The site on this bacterial thioredoxin family protein poses a mixed chemical problem. It is built almost entirely from loops, where hydrophobic side chains lie among acidic and basic groups and exposed backbone. A binder, here a nanobody (VHH), has to cover the nonpolar surface while compensating any polar group it takes away from water.

Target sequence: MKIQVLHIEDCPNWQEAGDRVRLVLDSIGRGDVPVEFVLIRTEAEAVSSGFAGSPTILLDGQDLFPSQGNTADLACRVYLTERGFAGAPTVGQLERTLQEREALSGDRS

Starting nanobody: QVQLVESGGGLVQAGGSLRLSCAASGSGYEVLAMGWYRQAPGKQRELVAAILTDGRYVYADSVKGRFTISRGNAKNTVYLQMNSLSVEDTAVYYCAAVMVPRGNSSSSRYPYIYWGQGTQVTVSS

All structures here are predicted, and each verdict on binding is calculated from the modelled interface rather than measured. Residues are numbered sequentially along each chain, not by an antibody scheme.

At the start, the nanobody's CDR3 lies against target residues I8, D10, P12, D73 and C76, while side chains from all three CDRs and the framework surround the target's V78, L80 and F85. Mutations are always in the nanobody, and each variant is built on and compared with the baseline, the best design so far.

## Variant 1: R109K

R109K is predicted to be tolerated. In CDR3, R109 forms a salt bridge with target D73 and backbone hydrogen bonds with target L74 and C76. Lysine keeps only the C76 bond, while binder D54 gains a hydrogen bond to target S67. This particular salt bridge therefore seems dispensable, but without a gain the baseline retains arginine.

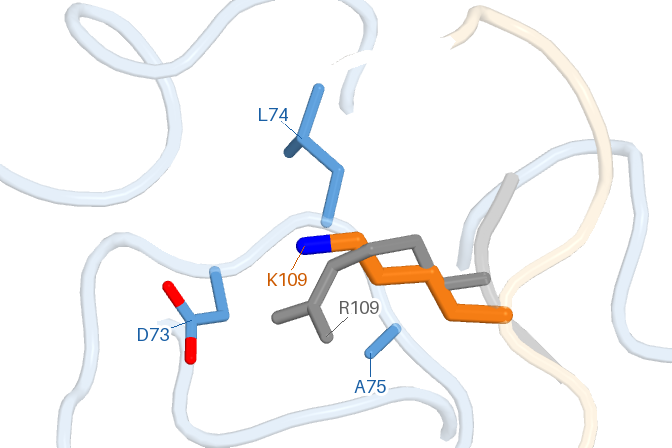
R109K beside target D73, L74 and A75, with the old side chain in gray, the new one in orange and the target's residues in blue. Dashes in these pictures mark polar contacts in a single prediction; the text follows the consensus of the predictions, so the two can differ.

## Variant 2: R109Y and Y110A

Together, R109Y and Y110A underperform in silico. The pair removes both the charge that meets target D73 and the ring that rests on target P12 and C76. The variant cannot be placed reliably on the target, so its contacts are unknown and neither mutation can be singled out.

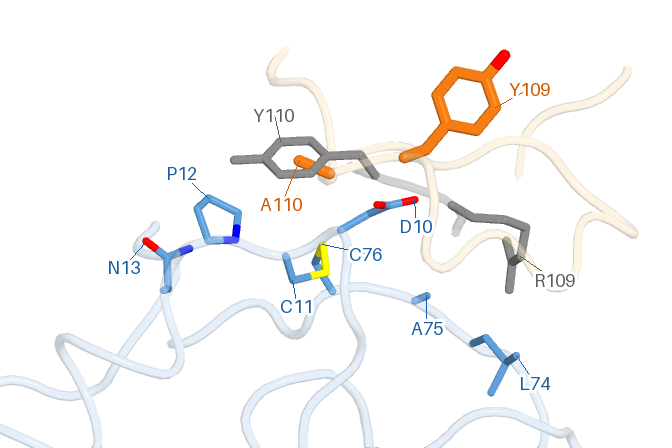
R109Y and Y110A laid onto the baseline pose, near target D10, P12, L74 and C76.

## Variant 3: E30K and A50W

The predicted effect of E30K with A50W is negative. In CDR1, E30 sits near the like charge of target D73, and in CDR2, A50 touches target F85. No dependable binding geometry emerges. Lysine ought to suit an acidic neighbour, whereas tryptophan may not fit in place of a methyl group, but this pairing cannot separate their effects.

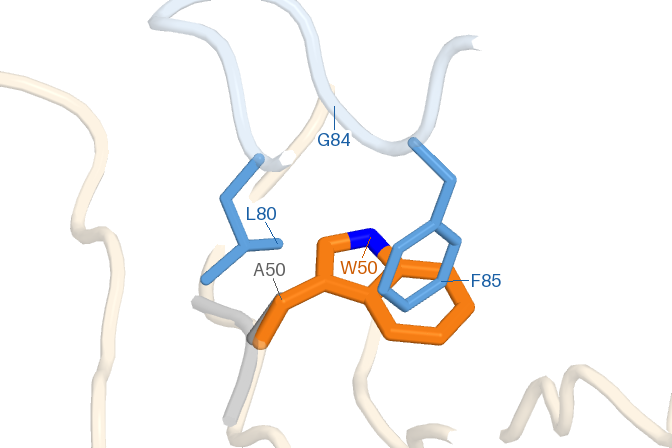
A50W superimposed on the baseline pose, with target L80, G84 and F85.

## Variant 4: R109T

R109T ranks lower than the baseline. Threonine is short, branched and neutral, so it cannot reproduce arginine's salt bridge to target D73, and the modelled complex is uncertain. Since lysine is tolerated without that bridge, the position probably favors length, flexibility or positive charge more generally.

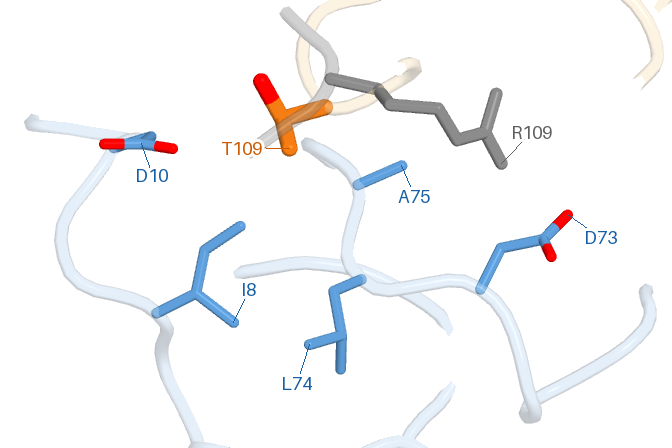
R109T with target I8, D10, D73, L74 and A75.

## Variant 5: A50Y

A50Y is predicted to be damaging. Alanine's methyl group lies directly against target F85, and with tyrosine the nanobody finds no convincing placement. The likely reason is steric: a large ring here would occupy room that the target's phenylalanine needs.

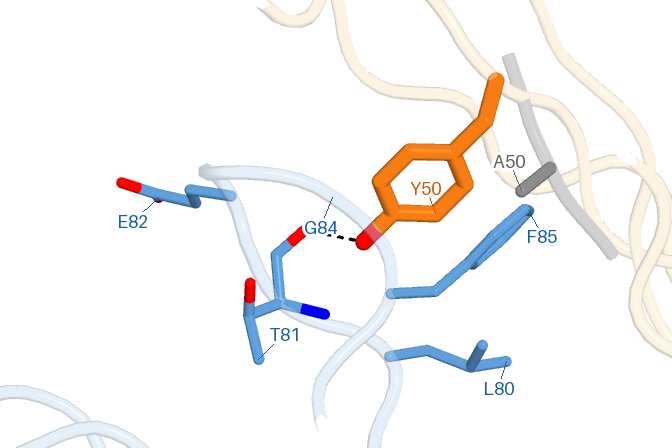
A50Y with target L80, T81, E82, G84 and F85.

## Variant 6: A50M and P111W

Combining A50M with P111W gives a variant that ranks lower. Both enlarge compact residues, A50 against target F85 and P111, in CDR3, against target C76 and V78. Crowding would fit the other results at position 50, but the structure is too uncertain to show it, and either mutation could be responsible. The starting design remains the baseline.

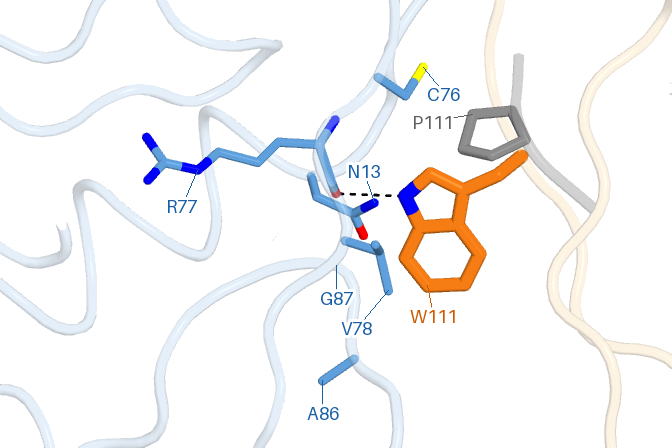
P111W near target N13, C76, R77 and V78.

## Variant 7: V58I and V100R

V58I with V100R outperforms the baseline in silico by a wide margin. In CDR2, V58 reaches only target L80, whereas isoleucine, one carbon larger, also covers T81 and E82. In CDR3, V100 has no persistent partner, whereas arginine lies against target A75 and forms a salt bridge with D73.

Binder R109 gives up its contacts with target D73 and its backbone bond to L74, while binder Y37, L47 and A50 gain contacts with target G84, E82 and L80, respectively. Fuller packing and a better placed charge may both contribute. Both mutations are carried forward.

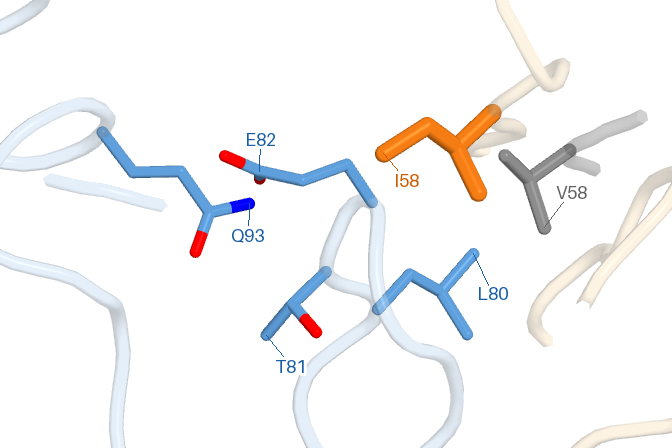
V58I with target L80, T81, E82 and Q93.

## Variant 8: E30K

On its own, E30K is predicted to be advantageous. Glutamate holds a negative charge near target D73, and lysine turns that presumed repulsion into a salt bridge, although binder L47 loses contact with target E82. This suggests that tryptophan is the liability in variant 3, with the caveat that the baselines differ. K30 joins the baseline.

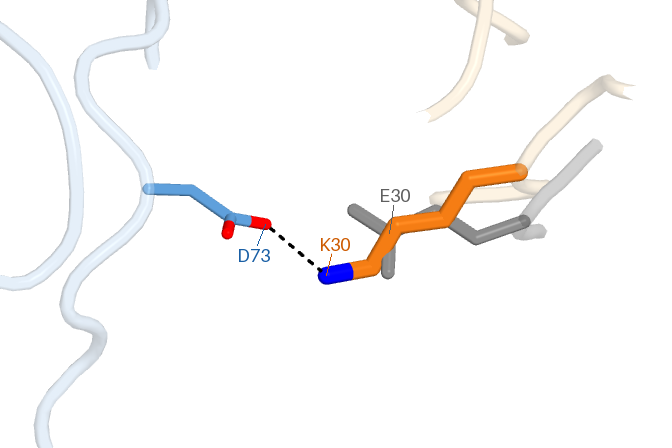
E30K beside target D73.

## Variant 9: R56M and I58M

R56M and I58M together leave the ranking about level. In CDR2, R56 touches target S67 and donates a hydrogen bond to the backbone of target P66, while M56 merely grazes L80. M58 covers target L80, T81 and E82 as isoleucine does. The arginine's contacts appear expendable, unless the two changes offset each other. Neither is retained.

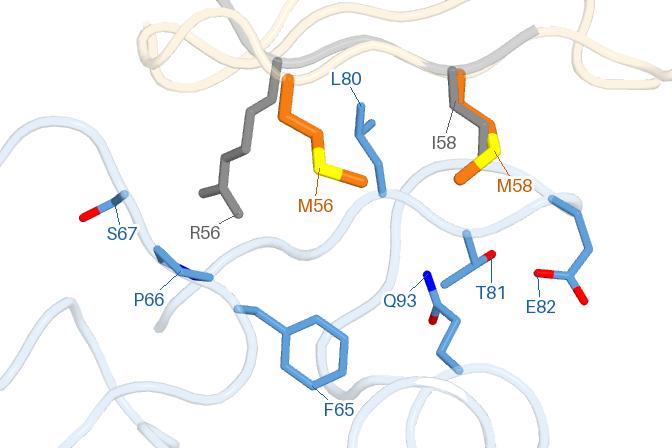
I58M and R56M with target P66, S67, L80, T81 and E82.

## Variant 10: D54K and R109Y

The combination of D54K and R109Y is predicted to diminish binding. In CDR2, D54 rests against target Q68, which lysine scarcely contacts. In this baseline, R109 forms a salt bridge with target D10 and a hydrogen bond to the backbone of L74. Tyrosine loses both, though it keeps much of the packing and the backbone bond to target C76. The missing polar contacts are a plausible cause, but D54K may share the cost.

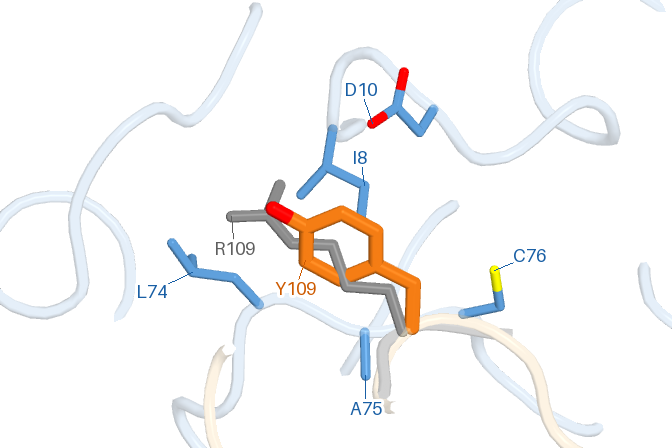
R109Y among target I8, D10, L74, A75 and C76.

## Variant 11: R56T and P111N

With R56T and P111N, the design ranks higher. Threonine gives up arginine's contacts with target P66 and S67 and only brushes L80. Proline simply leans on target C76, whereas asparagine forms a hydrogen bond to its backbone, and binder Y110 gains contact with target D10. Satisfying an exposed backbone group is an attractive explanation, although neither mutation is tested alone. Both enter the baseline.

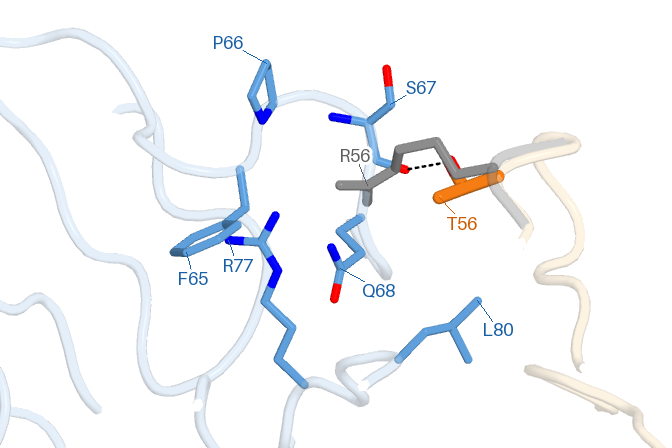
R56T with target P66, S67, Q68, R77 and L80.

## Variant 12: T56W and R100T

T56W paired with R100T underperforms in silico. Despite its size, tryptophan makes only the same marginal contact with target L80. Threonine at 100 has no lasting partner, forfeiting arginine's salt bridge to target D73, its contact with A75 and its hydrogen bond to the C76 backbone. Those losses offer the more evident explanation, without excluding an effect of the tryptophan.

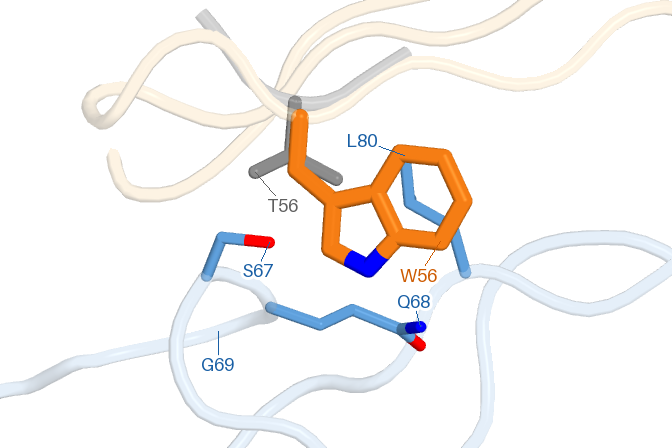
T56W with target S67, Q68, G69 and L80.

## Variant 13: Y110G and N111P

For Y110G with N111P, the predicted effect is strongly negative. Y110 lies against target D10 and C76, while glycine hardly reaches C76. Restoring proline at 111 exchanges the hydrogen bond to that residue's backbone for simple packing. Adjacent attachments thus weaken together, and a flexible glycine beside a constrained proline may also alter the loop's preferred shape.

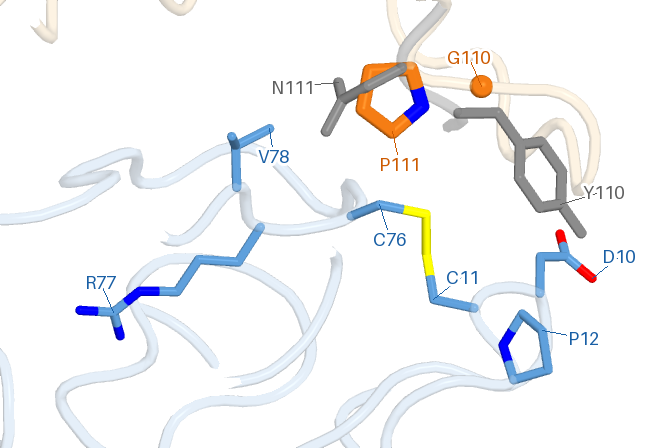
N111P and Y110G with target D10, P12, C76 and V78.

## Variant 14: L32A and I58V

L32A and I58V are jointly predicted to be damaging. In CDR1, L32 sits against target V78, which alanine only skims, and binder V98 also loses contact with V78. Valine at 58 keeps target L80 but lets go of T81 and E82. Both mutations trim nonpolar side chains, probably leaving this stretch of the target less well covered.

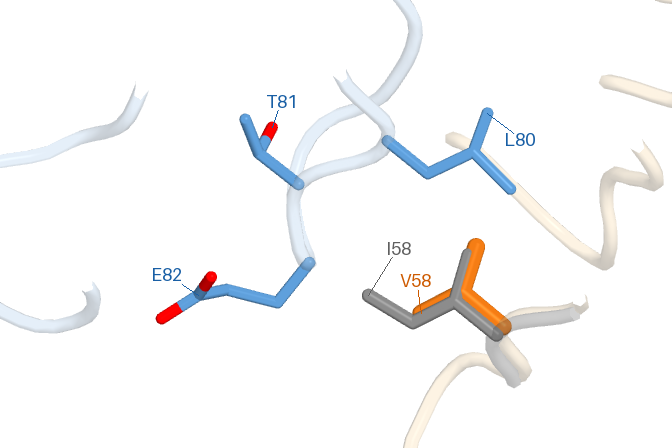
I58V beside target L80, T81 and E82.

## Variant 15: A33L and I113Y

The variant carrying A33L and I113Y ranks far lower. A33 in CDR1 and I113 in CDR3 both touch target F85. Their replacements do too, and leucine adds target V78 and L80, so the contacts alone do not explain the drop. Overfilling the space around F85, or burying an unpaired tyrosine hydroxyl, are possibilities.

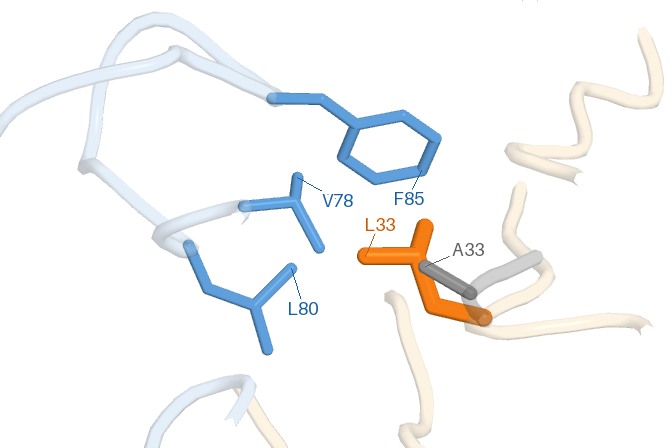
A33L with target V78, L80 and F85.

## Variant 16: L52Q and R100I

L52Q with R100I is predicted to diminish binding. In CDR2, glutamine preserves leucine's contact with target L80 and adds a hydrogen bond to the V78 backbone. Isoleucine at 100 just brushes target A75 and loses arginine's bonds to D73 and C76. As in variant 12, removing this arginine accompanies a lower rank, though the cost of taking glutamine out of water may also matter. Neither mutation is kept.

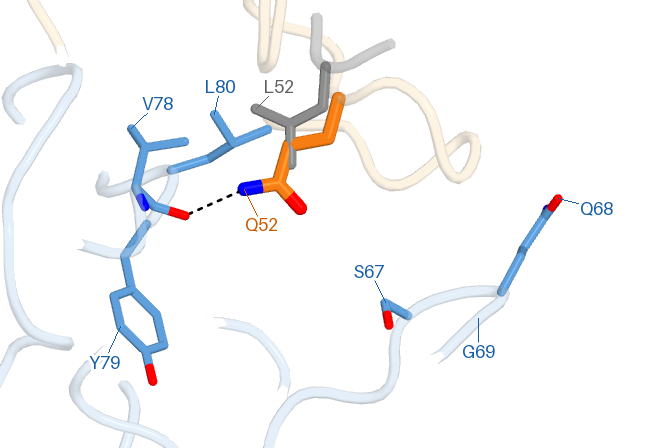
L52Q with target S67, Q68, V78, Y79 and L80.

## The final design and what the site favors

The best design overall is variant 11, which carries E30K, R56T, V58I, V100R and P111N and ranks far higher than the start, with a confidently predicted interface.

Final sequence: QVQLVESGGGLVQAGGSLRLSCAASGSGYKVLAMGWYRQAPGKQRELVAAILTDGTYIYADSVKGRFTISRGNAKNTVYLQMNSLSVEDTAVYYCAAVMRPRGNSSSSRYNYIYWGQGTQVTVSS

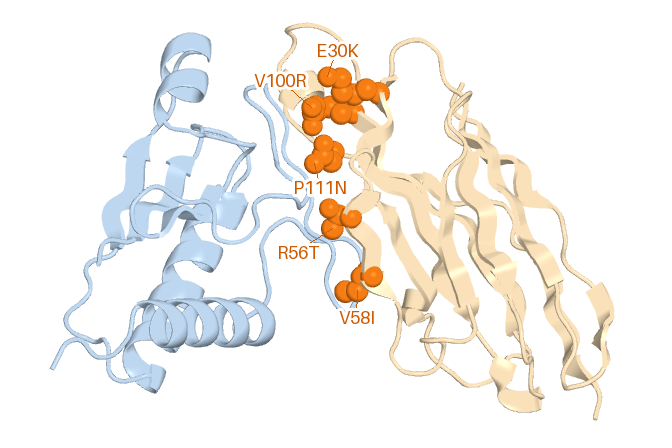
The whole final complex, with the target in pale blue, the binder in pale orange and the side chains that differ from the start as orange spheres.

On the polar side of the site, the predictions favor long, positively charged side chains: binder K30 and R100 for target D73, and R109 for target D10. Lysine is also tolerated at 109 in the starting design. The backbone of target C76 serves as a hydrogen-bonding anchor for binder R100, R109 and N111, with the aromatic Y110 packed alongside.

Around target V78, L80 and F85, the predictions favor largely nonpolar side chains of matched size. Binder L32, Y37, L52, V98 and I113 supply the cover, and A33 and A50 appear best left small. Position 58 suits a residue that reaches target T81 and E82, such as isoleucine or perhaps methionine, while position 56 seems to need little contact.

The changes to avoid, often inferred from paired mutations, are an acid at 30, bulk at 33 or 50, neutral residues at 100 or 109, and truncation at 32, 58 or 110. In these models, the target prefers a binder that pairs its acids, bonds to its exposed backbone and leaves room for its phenylalanine.